The target is phosphoglycolate phosphatase from the FCB group.

Target sequence: MRYDRLVLFDIDGTLMNTDGAGNNAFVKALKRVFARPFSIKGYSASGKTDTQIALEVAEMFGVERAVTEKHLETIREIYLKGLETELAGTEPTVLPGARALVAAVAGESSCVTGLLTGNFERAAWMKLQRIDLDDLFTMGAFGEAAPSRDLLPQRAVDRALELTGQTFSGKEIVILGDTPNDVACGRHLNVKSIAVATGRYDVAQLSAANPDHLFEDFRDTGKVLQDILD

Starting minibinder: SRELFVAFYARAEDLLDNAPVEMEMKLVNTEDEEPVKLVPAGNGWKVEVHLEGVLITLTFKDKKEAEEMYRKLKAIADEAIAQQ

This is the structural model for those sequences.
Amino acid sequence: MRYDRLVLFDIDGTLMNTDGAGNNAFVKALKRVFARPFSIKGYSASGKTDTQIALEVAEMFGVERAVTEKHLETIREIYLKGLETELAGTEPTVLPGARALVAAVAGESSCVTGLLTGNFERAAWMKLQRIDLDDLFTMGAFGEAAPSRDLLPQRAVDRALELTGQTFSGKEIVILGDTPNDVACGRHLNVKSIAVATGRYDVAQLSAANPDHLFEDFRDTGKVLQDILD
Amino acid sequence: SRELFVAFYARAEDLLDNAPVEMEMKLVNTEDEEPVKLVPAGNGWKVEVHLEGVLITLTFKDKKEAEEMYRKLKAIADEAIAQQ
Repeated sequence: MRYDRLVLFDIDGTLMNTDGAGNNAFVKALKRVFARPFSIKGYSASGKTDTQIALEVAEMFGVERAVTEKHLETIREIYLKGLETELAGTEPTVLPGARALVAAVAGESSCVTGLLTGNFERAAWMKLQRIDLDDLFTMGAFGEAAPSRDLLPQRAVDRALELTGQTFSGKEIVILGDTPNDVACGRHLNVKSIAVATGRYDVAQLSAANPDHLFEDFRDTGKVLQDILD
Repeated sequence: SRELFVAFYARAEDLLDNAPVEMEMKLVNTEDEEPVKLVPAGNGWKVEVHLEGVLITLTFKDKKEAEEMYRKLKAIADEAIAQQ
């Protein structure tokens, strides 16, 4: 079957809120690996990949990126163990309209339903499993070895080609997210960007990033789906 | 290099971790010759620490609270600089 759209959802601030789960796990992972002081207080992780977060926080505290890069697998393993514990003690919130929208997209035979997220892959599935949404996604692009979100759209296109035999281009690629980075990350591929103000950025801030479509939330399932398919 | 920022942070950690105000910390591509500033910001006040490409901003509504934080952070920064 030929598909019309590759539909890619961000997780944090778009589908769900985990109340900062993972922040302590990142700091503990860096402290364990480098035996130095680290803090993530006041650091904005929004719209960044987990690799980028590890690199930037380590750099702020005097660990060069090249050194951190050599330890990324160890940092990731320690982080994921800590994240699993933090998520178990957390009550994640599904954001308004997110569940209905993902279900509607997954029900469209013309759509491939995937993830575009800065999370490490295992972290993404852990989070989605907490809200019973993981089984509606057939693929994703994730934050391993991705120091910038800009790398993720092409990874998603490549993965979709492997799964479907089809190359998606331009406005056939739809990225839904809550940050200016979500809006901007696929611009070099001319993707369709759909922004939602359910994270830390308000409508004015998201509008300034020039998305193709902008919503306060995803409660109007039909309108959002219409814009995805248009 | 981050040695000055790390020396500052090690001395300031408890003060920053327990600050009852909005705080931002980020990497910047700029340098500033004045490592600690107290600046007006809208209806309130900001204390900025800018060391070796790291910018910390603390946002206060009350001027006296901002002035006290500025004085403490400036003293810590001055000590870290002197010990380089």

All structures and binding outcomes here are computed predictions, not laboratory measurements.

With glycine in place of the binder's Val6, is predicted binding better, worse or the same?

Result: Worse. Valine rests against target Pro37 and Phe61, whereas glycine has no side chain and makes no lasting contact. The parent sequence, meaning the best binder so far, stays as it is and changes only when a step improves on it.

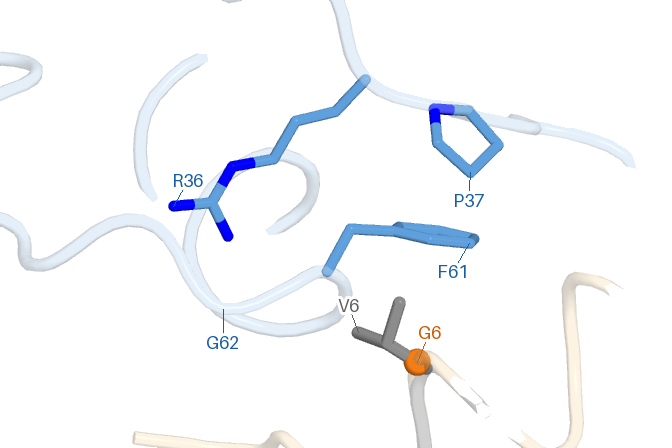
Glycine (orange) in place of Val6 (gray), with target Arg36, Pro37, Phe61 and Gly62 (blue). Each close-up shows one of several predicted models, with close polar atoms joined by dashes; a bond that most other predictions lack is treated as absent in the text.

In the model, do leucine in place of binder Tyr9 and methionine in place of Val54 tighten or loosen the complex?

Result: They loosen it greatly. Tyr9 hydrogen-bonds to target Ser39 and touches Phe61, while Val54 meets target Met60. The variant cannot be placed reliably, so its contacts are unknown, and neither mutation can be singled out.

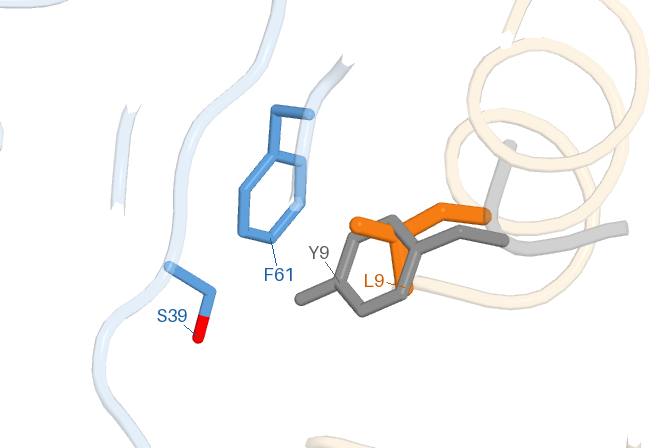
Leucine in place of Tyr9, with target Ser39 and Phe61.

Is proline in place of binder Met23 a predicted gain, a loss or neutral?

Result: A large loss. The loop methionine lies against target Lys41, and with proline no dependable binding arrangement emerges. Proline's rigid backbone may distort the approach to the binder's first strand.

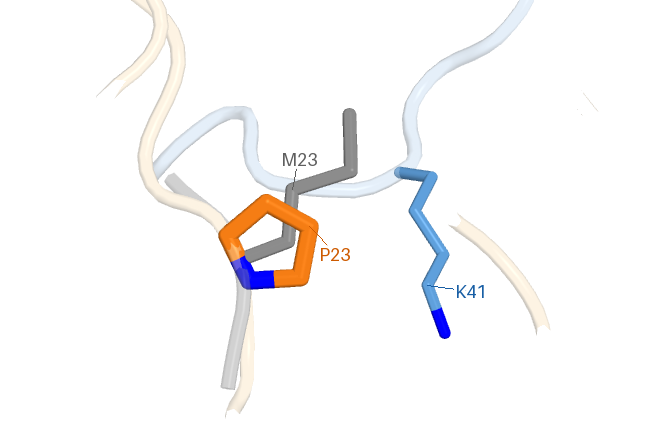
Proline in place of Met23, with target Lys41.

Would tryptophan in place of binder Val6 and asparagine in place of Glu24 strengthen the modelled grip?

Result: No, it weakens sharply, leaving the binder's position uncertain. Tryptophan may be too bulky for valine's spot against target Pro37 and Phe61. Glu24 only grazes target Gly42, but its replacement could contribute too.

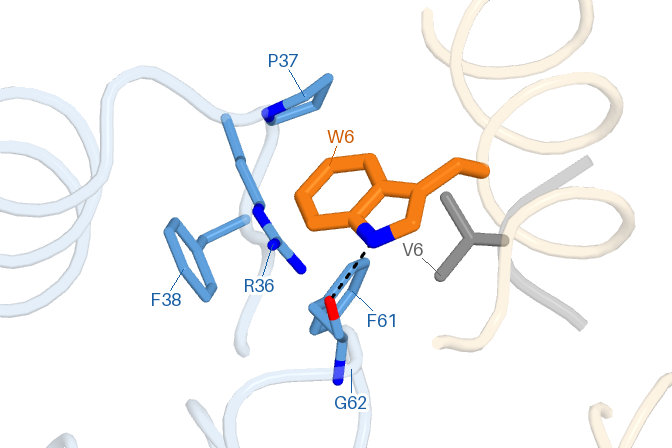
Tryptophan in place of Val6, with target Pro37, Phe38 and Phe61.

With asparagine in place of binder Phe5, is predicted binding better, worse or the same?

Result: Worse. Asparagine forms a hydrogen bond to the backbone of target Met60 but gives up the contact with target Phe61. Packing between aromatic residues seems to be worth more here.

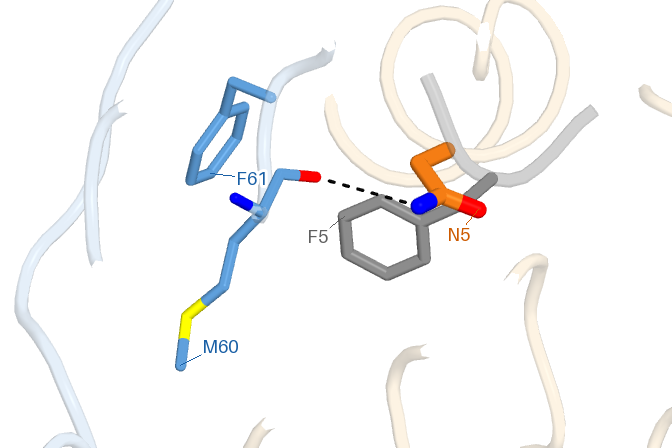
Asparagine in place of Phe5, with target Met60 and Phe61.

Do aspartate in place of binder Met23 and tyrosine in place of Leu27 tighten or loosen the modelled complex?

Result: They loosen it. Aspartate forms a salt bridge with target Lys41, while tyrosine keeps leucine's contact with target Met60 but not Glu59. The binder shifts, gaining some contacts but losing hydrogen bonds to target Ser39 and Lys41, which may outweigh the new charge pair.

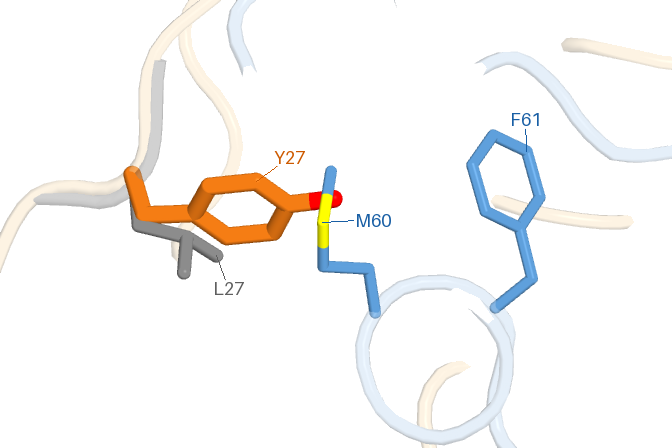
Tyrosine in place of Leu27, with target Met60 and Phe61 and the old binder overlaid on the new pose.

Are phenylalanine in place of binder Tyr9 and tryptophan in place of Met25 a predicted gain, a loss or neutral?

Result: A large loss, with no trustworthy placement of the binder. Phenylalanine lacks tyrosine's hydroxyl for bonding to target Ser39. Tryptophan may crowd the site where Met25 touches target Ser39 and Phe61 and pairs backbones with Gly42.

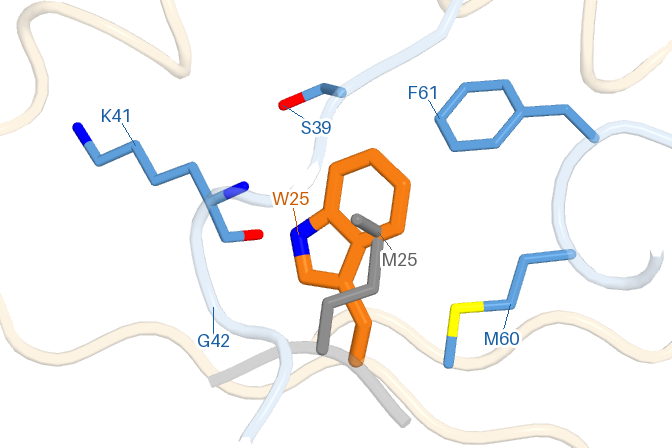
Tryptophan in place of Met25, with target Ser39, Gly42 and Phe61.

Would glutamine in place of binder Leu27 strengthen the modelled grip?

Result: Yes. Glutamine preserves leucine's packing against target Glu59 and Met60 and adds a hydrogen bond to Glu59, so its amide appears to suit this acidic neighbour. Binder Arg2 also gains a bond to the backbone of target Met60. Gln27 joins the parent sequence.

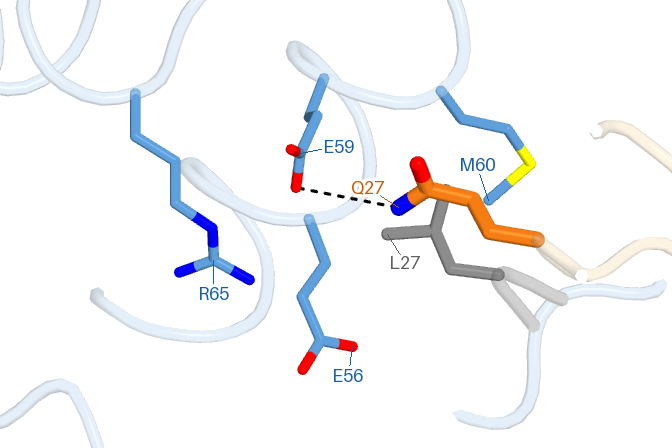
Glutamine in place of Leu27, with target Glu56, Glu59 and Met60.

With histidine in place of binder Tyr9 and arginine in place of Lys72, is predicted binding better, worse or the same?

Result: Better, and both mutations carry forward. Histidine keeps touching target Phe61 but loses the bond to Ser39, while neither residue at position 72 steadily contacts the target. Binder Met25 gains packing against target Gly42, and binder Gln27 loses its hydrogen bond. These contacts do not clearly explain the improvement.

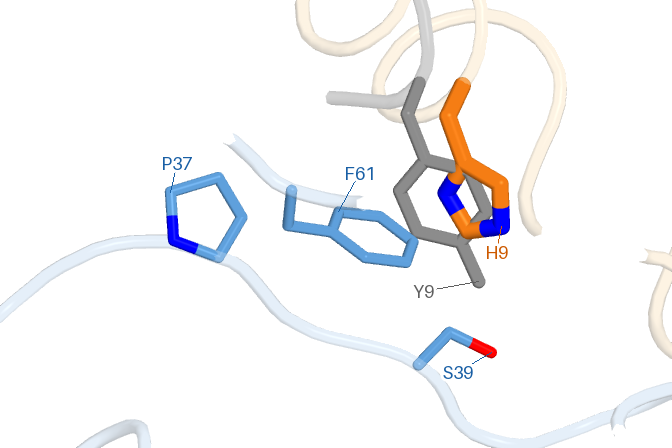
Histidine in place of Tyr9, with target Pro37, Ser39 and Phe61.

Do tyrosine in place of binder Glu24 and serine in place of Gln27 tighten or loosen the modelled complex?

Result: They loosen it. Position 24 just brushes target Gly42 either way. Serine, probably too short to replace glutamine against target Glu59 and Met60, only skims Met60.

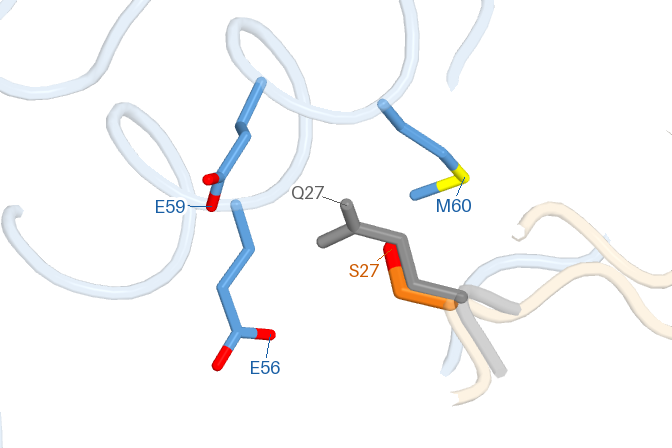
Serine in place of Gln27, with target Glu56, Glu59 and Met60.

Is alanine in place of binder Arg2 a predicted gain, a loss or neutral?

Result: A large loss. Arginine's long side chain hydrogen-bonds to the backbone of target Glu59 and Met60, likely anchoring the binder at that helix's end. Alanine makes only glancing contacts, and a restored bond from binder Gln27 to target Glu59 does not compensate.

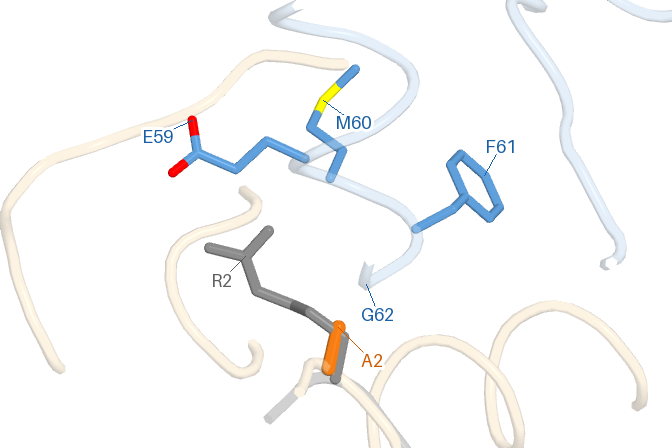
Alanine in place of Arg2, with target Glu59, Met60, Phe61 and Gly62.

Would methionine in place of binder Phe5 and lysine in place of Gln27 strengthen the modelled grip?

Result: No, it weakens greatly. Both positions keep their packing partners, and lysine even adds a salt bridge to target Glu59. The cost may lie in the missing aromatic ring, or in binder Arg2 losing its bond to target Met60.

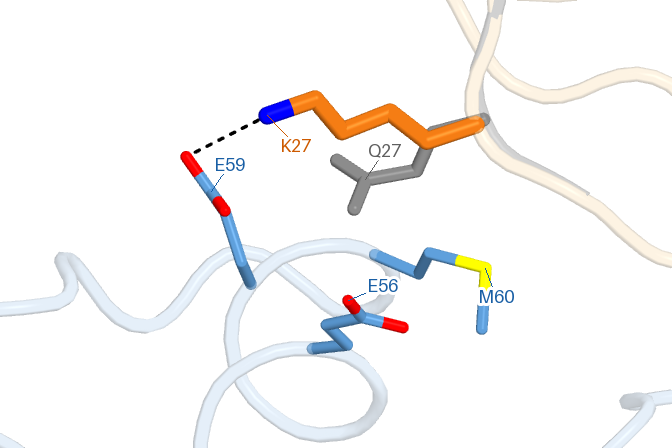
Lysine in place of Gln27, with target Glu56, Glu59 and Met60.

With alanine in place of binder Val6, is predicted binding better, worse or the same?

Result: Much worse. Packing against target Pro37 and Phe61 gives way to faint contact with Arg36 and Phe61, and binder Arg2 loses its bond to target Met60. Like glycine, alanine seems too small.

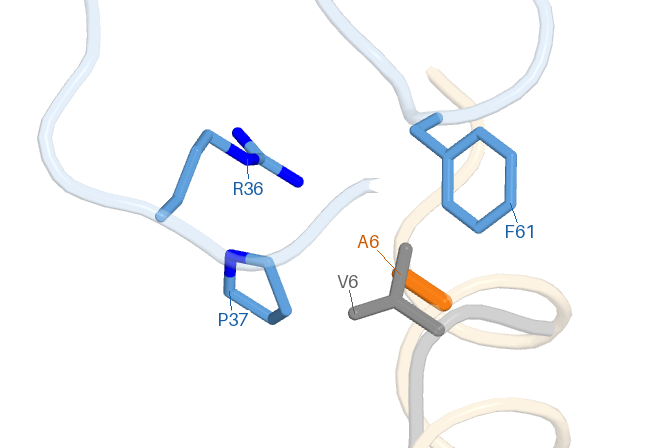
Alanine in place of Val6, with target Arg36, Pro37 and Phe61.

Do phenylalanines in place of binder His9 and Met25 tighten or loosen the modelled complex?

Result: They loosen it greatly. Position 9 adds contacts with target Pro37 and Ser39, but position 25 loses target Phe61 and the backbone bond to Gly42. As with tryptophan, a ring may fit poorly at 25, though neither step isolates that mutation.

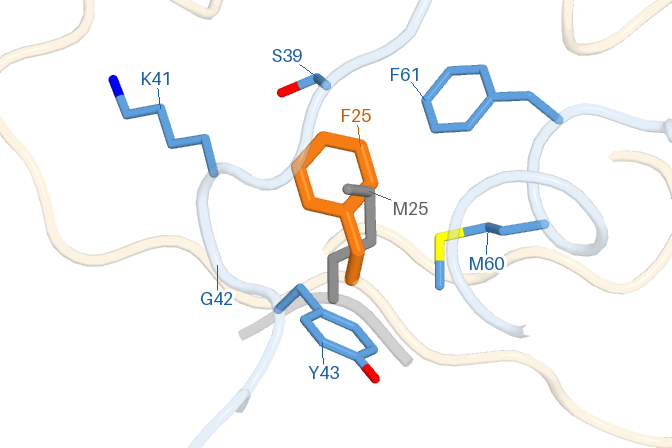
Phenylalanine in place of Met25, with target Lys41, Gly42, Met60 and Phe61.

Is proline in place of binder Gln27 a predicted gain, a loss or neutral?

Result: A loss. Proline still touches target Met60 but not Glu59, and binder Arg2 and Val6 also shed contacts. Lacking a backbone amide hydrogen, proline may disturb this strand.

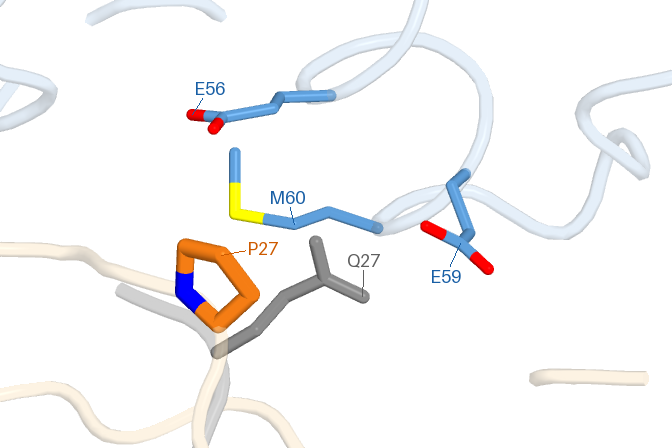
Proline in place of Gln27, with target Glu56, Glu59 and Met60.

Would methionine in place of binder Glu24 strengthen the modelled grip?

Result: No, it weakens. Either residue scarcely reaches target Gly42, so local contacts offer no explanation, although binder Val6 loses touch with target Pro37.

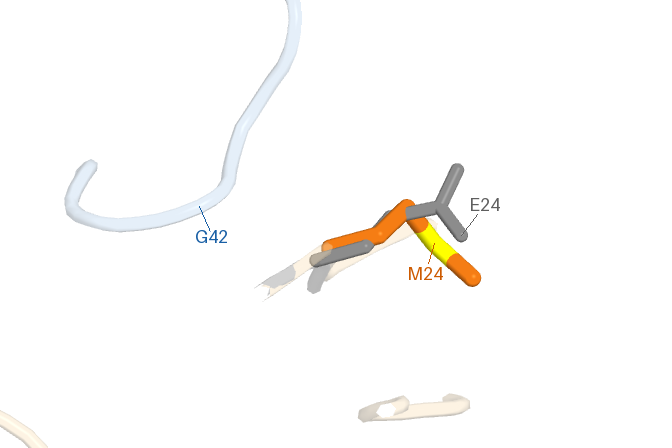
Methionine in place of Glu24, with target Gly42.

With phenylalanine in place of binder Met23 and asparagine in place of His50, is predicted binding better, worse or the same?

Result: Better, and both enter the parent sequence. Phenylalanine covers target Gly42 as well as Lys41, and binder Asp17 trades its backbone hydrogen bond with Lys41 for a salt bridge. Position 50 has no stable target contact before or after, so the broader ring is the likelier cause, though it is not tested alone.

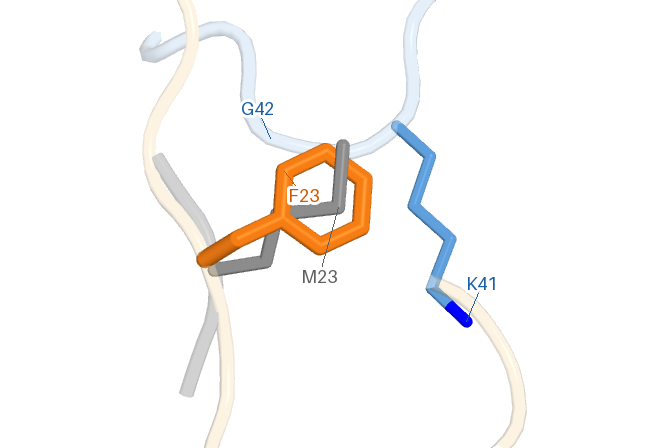
Phenylalanine in place of Met23, with target Lys41 and Gly42.

Do methionine in place of binder Phe5 and valine in place of His9 tighten or loosen the modelled complex?

Result: They loosen it greatly. Methionine still meets target Phe61, but valine hardly reaches it, and binder Arg2 loses contact with target Gly62. Removing both rings probably leaves Phe61 poorly enclosed.

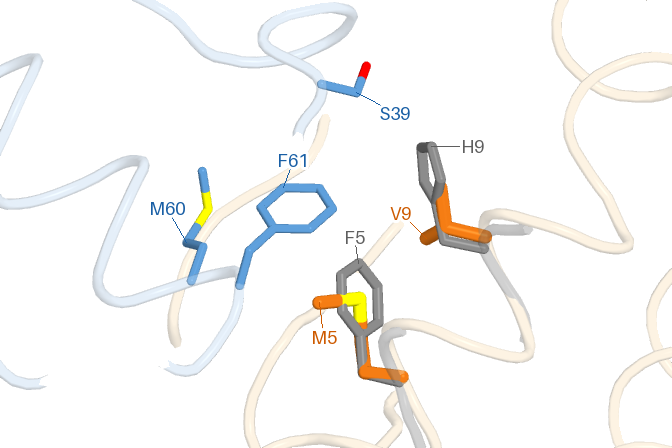
Methionine in place of Phe5 and valine in place of His9, with target Ser39, Met60 and Phe61.

The best design carries His9, Phe23, Gln27, Asn50 and Arg72. It is predicted to bind far better than the start, with a confidently modelled interface.

Final sequence: SRELFVAFHARAEDLLDNAPVEFEMKQVNTEDEEPVKLVPAGNGWKVEVNLEGVLITLTFKDKKEAEEMYRRLKAIADEAIAQQ

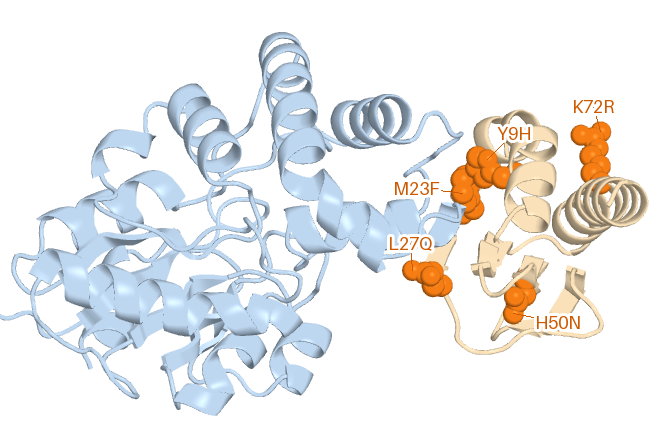
The final complex, with the target pale blue, the binder pale orange and the mutated side chains as orange spheres.

The predictions favor a binder that surrounds target Phe61 and Met60 with well-fitted side chains: phenylalanine at binder position 5, valine at 6, histidine at 9, flexible methionine at 25 and valine at 54. Beside this patch, they favor arginine at 2 to bond with the target backbone and glutamine at 27 to lie along target Glu59. The target's Lys41–Gly42 loop is held by the binder's aromatic Phe23, acidic Asp17 and Met25 backbone.

They argue against shrinking binder positions 2 or 6, putting proline at 23 or 27, or using methionine at 24. Losing the ring at 5 or adding one at 25 also looks unfavorable, though that evidence comes mostly from paired mutations. Avoid trading existing packing and hydrogen bonds for a salt bridge, which alone does not ensure better predicted binding.